# Side-chain swaps in a minibinder against a thioesterase domain-containing protein

The target was a thioesterase domain-containing protein from Bacteroidota.

Target sequence: MLADESFYRNIIDNMIPMHKLLGIRLVTIQYGYVKLHVPFKPELVGDPRRQVLHGGVISTAMDSAGGAVGMTTLVSGEDKIQTIDIRVDYMQPAKSNDLIVEGNMARSGNRILVTSMVAYDKDGESRIAEGKGVYNVKRKQEG

Starting minibinder: GEVKMTKKEANELLRRIHERAKRKGLEPPKIRPLDDEGKKLRVTLKEDGETKVFDFKFEDEDVYISPESYRDIINN

Modelled complex:
């Protein structure tokens, strides 16, 4: 890891405009693991008649968790990570409640990182969604 | 007693567990919180027909693990 949790917390909570828009916040980050929290707000609703979260909120938060897991493996401030693919299996509706997302490392290579992610509501134990992320890691080396 | 370390040292141990799994062709370790704040993390590694568990406790700037876990990670 390049830095301690406070460095990553500042990026995740304060510097990414999409995270500010959706309210995505860091709970904890360690090498190969991330937990994120998305506090509920009405703007996140996808179907106002059913009062369920938009699927795009869930997939964005899962991509954020996978990308953050990737950030824990970087060794230079000039290393870059980009989403190549994300697969989300939506298992049940996300009721109007806070969303929790966790990411774990699934495979680590020089240029390709695979992560696994799960999403659930703050009060429930049932999985709302699960998935995989594939990320390109561009490593900048001096010399 | 428990082994006390810094957060940086704990994250190096986490990296070592991941590299061990990669080196041996194992499934990657699974990390999950044991508490809501993510201050207690359980790392599970399926290795040689067994499930090995490494519990990390984060308290402010300090991290604690069992001596058995520390030795297992360092020696493998």

All structures and binding effects here were predicted, not measured, and may be mistaken.

## The second strand and the loop leading into it

The first variant, p.Arg32Leu, altered the binder's second strand, where Arg32 only grazed the target's Tyr33. The predicted grip on the target was loosened greatly, and the starting design remained the current lead. The variant could not be placed on the target with confidence, and so faint an original contact did not explain the loss.

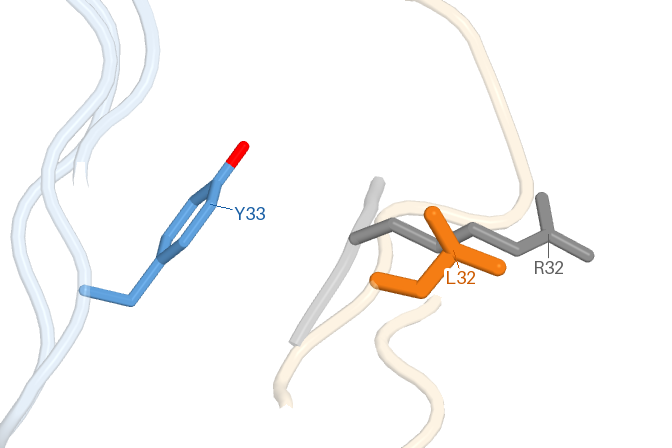
The p.Arg32Leu swap beside target Tyr33, with the old side chain in gray, the new one in orange and the target residue in blue. In every panel, a dashed line is a polar contact in that particular model; the description keeps to bonds found in a majority of the models.

In the preceding loop, p.Pro29Arg replaced a binder proline that brushed the target's Asn104 and Met105. In its presence, modelled binding appeared sharply diminished, and no reliable bound arrangement emerged. Proline restricts the backbone, so it may have helped by shaping the loop in a way that a flexible arginine could not.

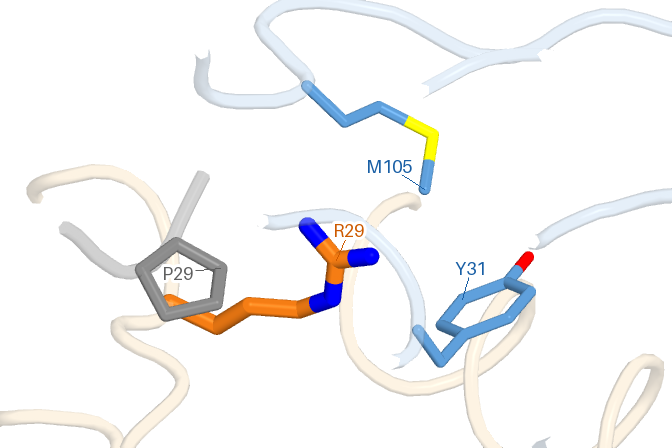
The p.Pro29Arg swap with target Tyr31 and Met105.

The binder's neighbouring Pro28 rested against the target's Ala106, and p.Pro28Ala exchanged its ring for a methyl group. The prediction: a better binder, which became the current lead. Alanine still sat against Ala106, so the gain came with no new partner. Removing the ring may have let the loop settle more comfortably on the target.

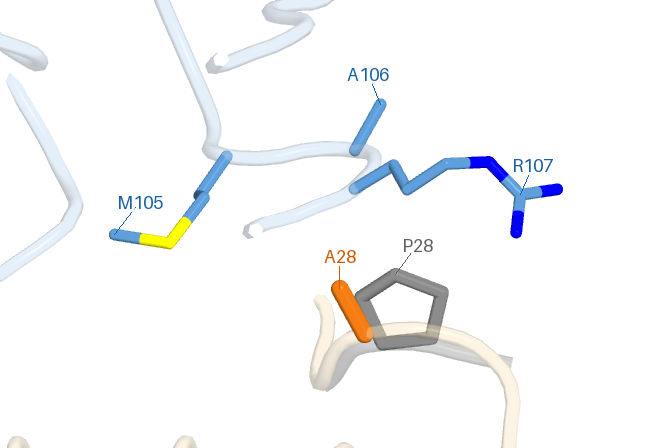
The p.Pro28Ala swap with target Met105, Ala106 and Arg107.

## The first helix

The binder was next altered by p.Lys22Leu, at a helix lysine that lightly touched the target's Ser108, Gly109 and Asn110. Its computed grip stayed about as it was, and the swap was not kept. Leucine made only glancing contact with Ser108, which suggested that the lysine's charge contributed little in this design.

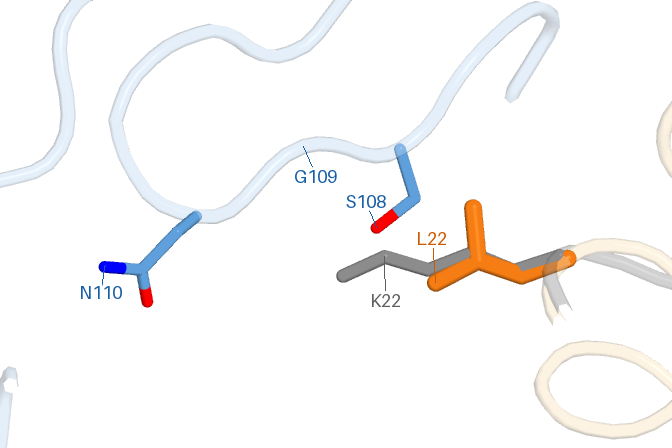
The p.Lys22Leu swap with target Ser108, Gly109 and Asn110.

The binder's Asn11 lay against the target's Met1, Gln30 and Tyr31, and hydrogen-bonded to Gln30 and the backbone of Tyr31. With p.Asn11Tyr in place, predicted binding appeared greatly diminished. Tyrosine still leaned on Gln30 and Tyr31, but gave up Met1 and the original hydrogen bonds, bonding instead to the backbone of target Thr72. Elsewhere, binder Leu14 lost target Tyr31, while binder Ala28 gained target Met105. The long ring probably could not put a polar group where the short amide had been. The lead kept Asn11.

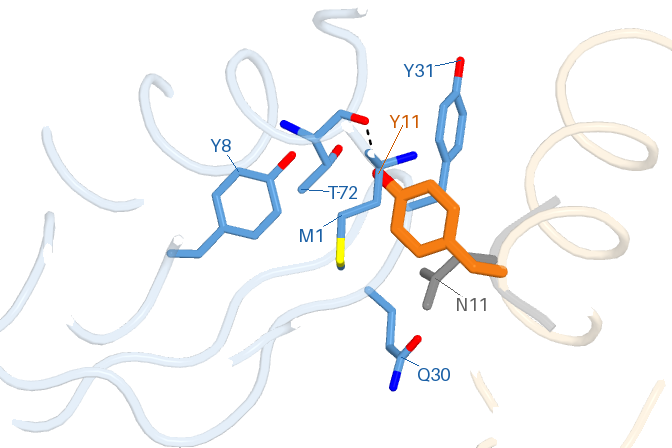
The p.Asn11Tyr swap with target Met1, Tyr8, Gln30, Tyr31 and Thr72.

## Across the binder's strands

On the binder's third strand, p.Lys40His replaced a lysine that had no lasting contact with the target. The computed verdict: a better binder, and His40 joined Ala28 in the current lead. Histidine had no steady partner on the target either, so the contacts left this gain unexplained. An indirect effect was possible, since the adjacent binder residue, Leu41, sat in the interface.

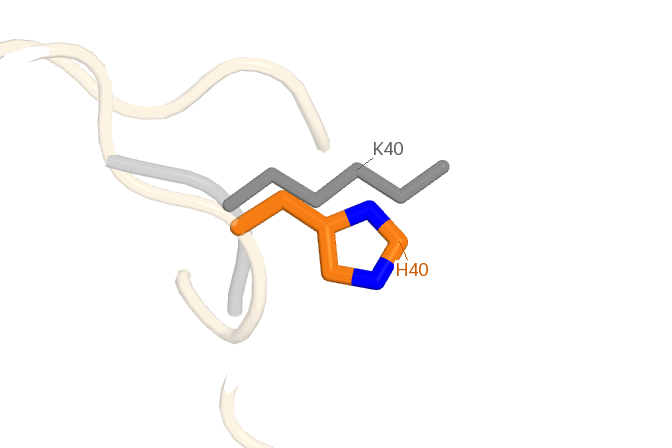
The p.Lys40His swap, with no target residue near enough to be drawn.

The swap p.Phe58His altered the binder's fourth strand, where Phe58 pressed against the target's Gln30. The modelled grip was thereby loosened, and the lead was unchanged. Histidine only skimmed Gln30, and the binder's Asn11 also lost its packing against that residue, although binder Leu14 gained some. The smaller, more polar ring probably covered the glutamine less well.

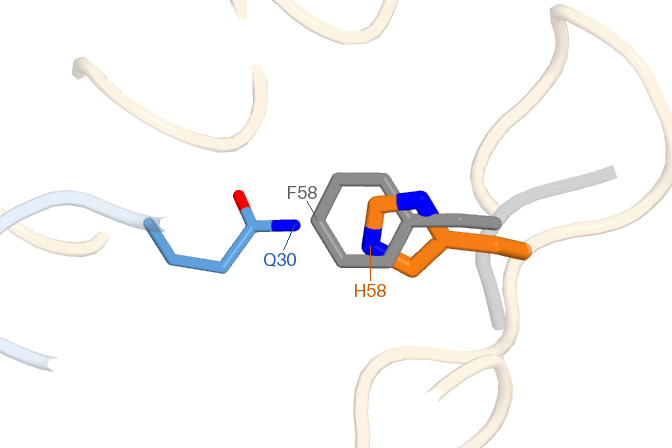
The p.Phe58His swap with target Gln30.

The binder's Ile31, on the second strand, rested on the target's Tyr33 and made a backbone hydrogen bond with target Asn104. In the presence of p.Ile31Val, which removed a single methyl group, predicted binding appeared much weaker, and isoleucine stayed. Valine preserved those contacts, but binder Leu41 came away from Tyr33, while binder Leu14 picked up target Gln30. The full bulk of isoleucine may have been needed to hold the nonpolar cluster around the tyrosine together.

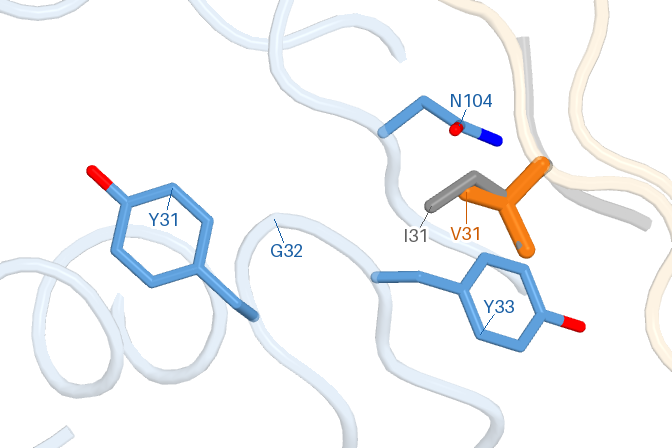
The p.Ile31Val swap with target Tyr31, Gly32, Tyr33 and Asn104.

Back on the fourth strand, p.Phe58Asn put a small amide in place of the binder ring that lay on target Gln30. The prediction: a far worse binder, which was not carried forward. Asparagine hydrogen-bonded to Gln30, and binder Leu14 gained contact with the same residue. Taken with the histidine variant, this suggested that the position needed a broad nonpolar surface, and that a hydrogen bond was a poor substitute.

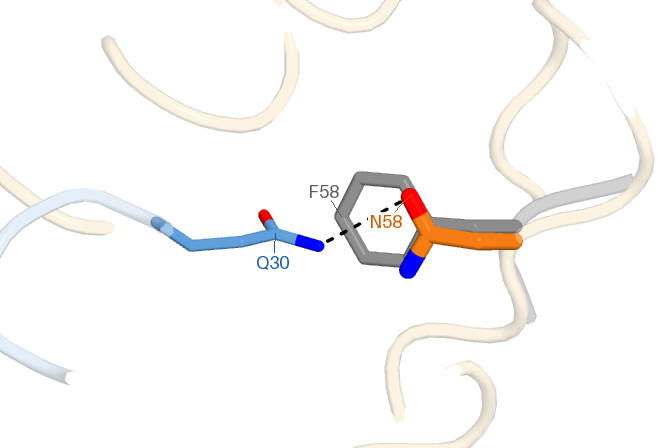
The p.Phe58Asn swap with target Gln30.

## The helix face against the target

In the current lead, the binder's Lys22 hydrogen-bonded to the backbone of target Ser108. When the binder was altered by p.Lys22Trp, its computed grip loosened, so lysine was retained. Tryptophan lost the bond and scarcely reached Ser108. Leucine had been tolerated in an earlier lead without such a bond, so the large, rigid ring may have been as much to blame as the missing polar contact.

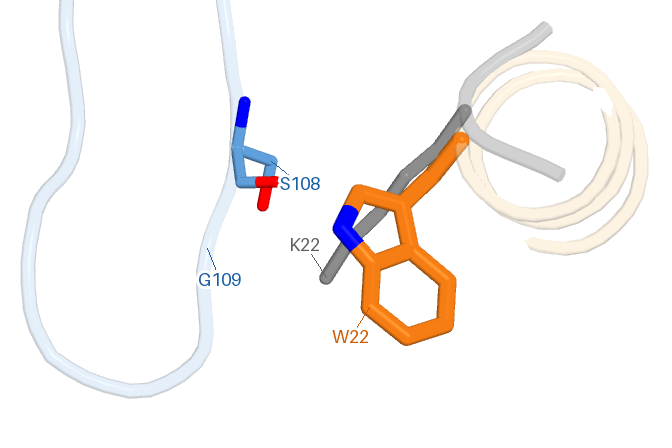
The p.Lys22Trp swap with target Ser108 and Gly109.

The swap p.Asn11Lys replaced the binder amide that touched target Met1 and bonded to target Gln30 and the Tyr31 backbone. With lysine there, modelled binding appeared severely diminished, and the lead stood. The variant had no trustworthy position on the target. Lysine is longer than asparagine, and its charged tip can donate hydrogen bonds but cannot accept them, so it probably matched the site in neither reach nor chemistry.

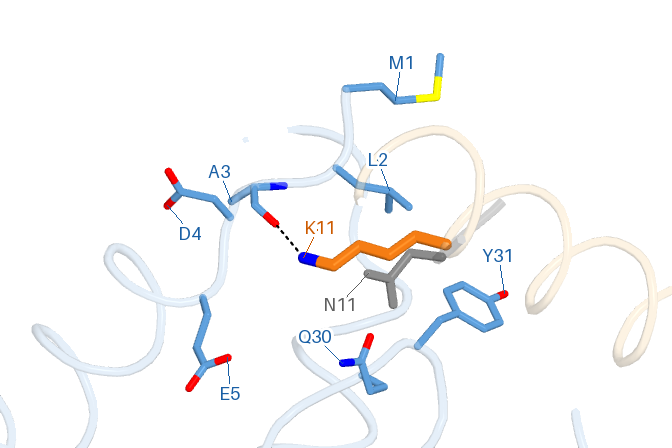
The p.Asn11Lys swap with target Met1, Leu2, Ala3, Asp4, Glu5, Gln30 and Tyr31.

About one helical turn along, p.Leu14Met changed a binder leucine that sat against the target's Tyr31. The computed result: a much worse binder, leaving the lead as it was. Methionine lay against target Gln30 instead. The binder's Asn11 also lost its packing on Tyr31, and binder Leu41 lost target Tyr33. Leucine and methionine are both nonpolar and similar in size, so leucine's branched shape seemed to be what mattered.

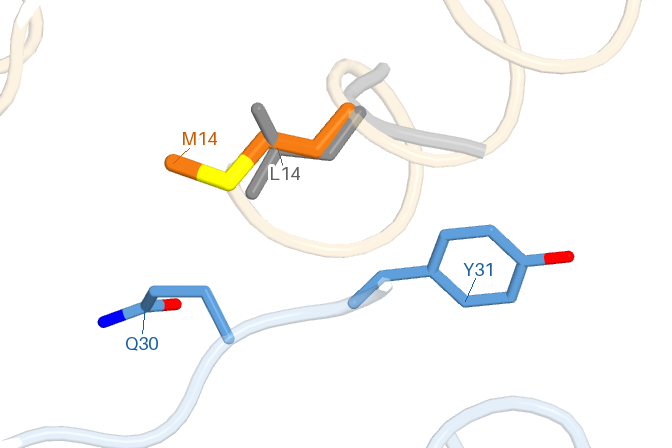
The p.Leu14Met swap with target Gln30 and Tyr31.

The binder was then altered by p.Asn11Arg, at the asparagine nestled among the target's Met1, Gln30 and Tyr31. Its predicted grip became far looser, and the swap was dropped. Arginine touched target Met1 and Asp4, with none of the original hydrogen bonds.

Distant contacts shifted too. Binder Lys22 gained packing on target Ser108 and a hydrogen bond to target Asn110, and binder Leu26 gained a backbone hydrogen bond with target Arg107. Meanwhile, binder Asp36 lost its backbone bond with target Lys35, and binder Leu41 left target Tyr33. The long side chain may have tilted the whole binder, at a cost that the new contacts did not repay.

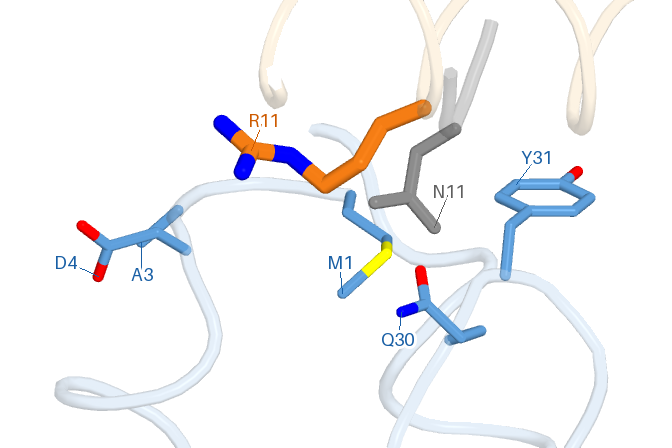
The p.Asn11Arg swap with target Met1, Ala3, Asp4, Gln30 and Tyr31.

## The second strand and the neighbouring helix

The binder's Lys30, on the second strand, made only faint contact with the target's Asn104. In the presence of p.Lys30His, computed binding appeared essentially unaffected, and the lead kept its lysine. Histidine settled more fully against Asn104, and binder Lys22 gained a hydrogen bond to target Asn110. Binder Ala28 added contact with target Met105 and a backbone-to-backbone hydrogen bond with target Ala106. It was unclear why these additions brought no benefit.

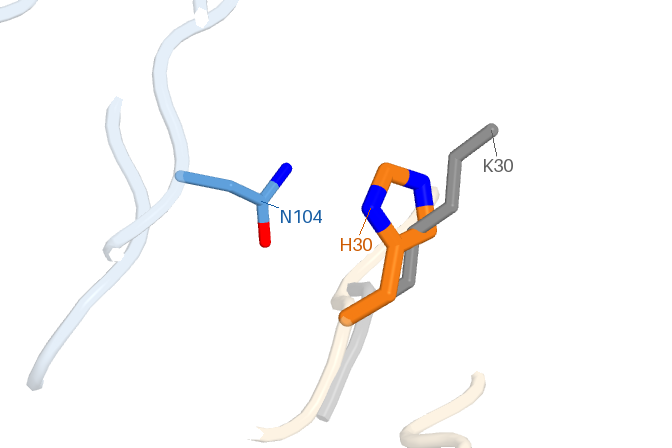
The p.Lys30His swap with target Asn104.

On the helix, p.Asn11Ile put a branched nonpolar side chain where the binder's asparagine had touched target Met1 and hydrogen-bonded to target Gln30 and Tyr31. The prediction: a far worse binder, which did not displace the lead. No dependable complex was obtained. Isoleucine is fairly close to asparagine in length, but its side chain cannot form hydrogen bonds, which suggested that a short reach was not enough without the amide.

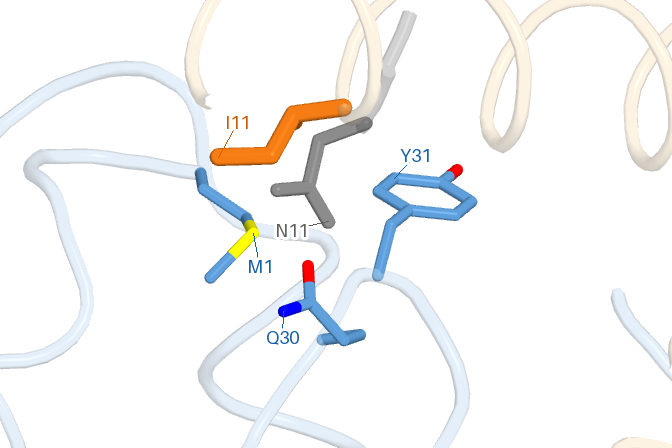
The p.Asn11Ile swap with target Met1, Gln30 and Tyr31.

The swap p.Pro33Ala altered the binder's second strand, where Pro33 lay against the target's Tyr33 and Glu102. The modelled grip was thereby tightened, and this variant became the current lead. Ala33 engaged the same target residues through backbone hydrogen bonds, and binder Asp35 gained a backbone hydrogen bond with target Lys35. Proline lacks a backbone NH and limits how the chain can bend, so alanine probably freed the strand to make these polar contacts.

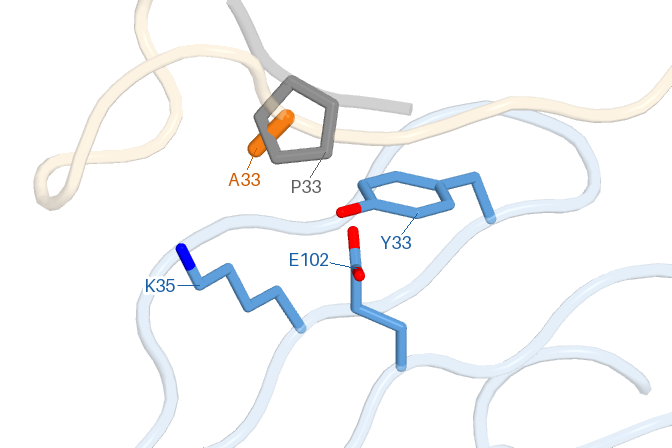
The p.Pro33Ala swap with target Tyr33, Lys35 and Glu102.

## The whole interface

The best design combined p.Pro28Ala, p.Lys40His and p.Pro33Ala. It was predicted to bind far better than the starting design, with a confidently modelled interface.

Final minibinder: GEVKMTKKEANELLRRIHERAKRKGLEAPKIRALDDEGKHLRVTLKEDGETKVFDFKFEDEDVYISPESYRDIINN

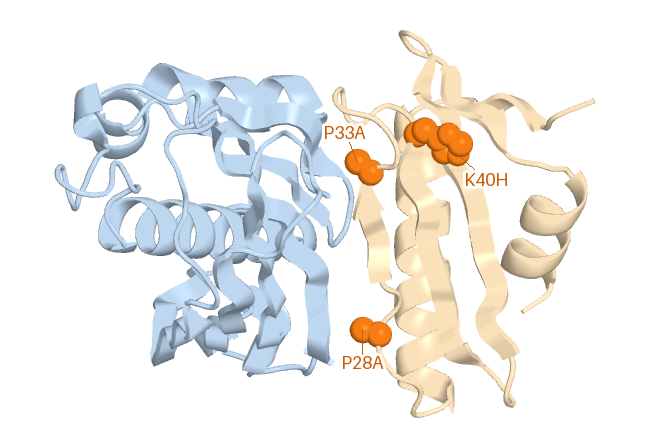
The final complex, with the target in pale blue, the binder in pale orange and the side chains changed by p.Pro28Ala, p.Pro33Ala and p.Lys40His as orange spheres.

The predictions favored a close fit around the target's Gln30, Tyr31 and Tyr33. On the binder's helix, that meant the short amide of Asn11, hydrogen-bonded to Gln30 and the Tyr31 backbone, with branched Leu14 beside it. On the strands, it meant the full bulk of Ile31 against Tyr33 and the nonpolar ring of Phe58 against Gln30. The binder's Arg15, His18 and Leu41 also covered this patch, but were never varied.

Along the loop and second strand, the predictions favored alanine over proline at binder positions 28 and 33. They also favored keeping binder Pro29 and Arg32 despite their light contacts, though each was compared with only one alternative. Histidine was preferred to lysine at binder position 40 without any steady target contact, while position 22 tolerated leucine and position 30 tolerated histidine.

The swaps to avoid, by these predictions, were long, aromatic or nonpolar replacements for binder Asn11, smaller polar residues at position 58, and tryptophan at position 22. Even the mild-looking p.Leu14Met and p.Ile31Val were expected to cost a great deal of binding, which suggested that the target's Tyr31 and Tyr33 called for a particular side-chain shape as well as a nonpolar surface.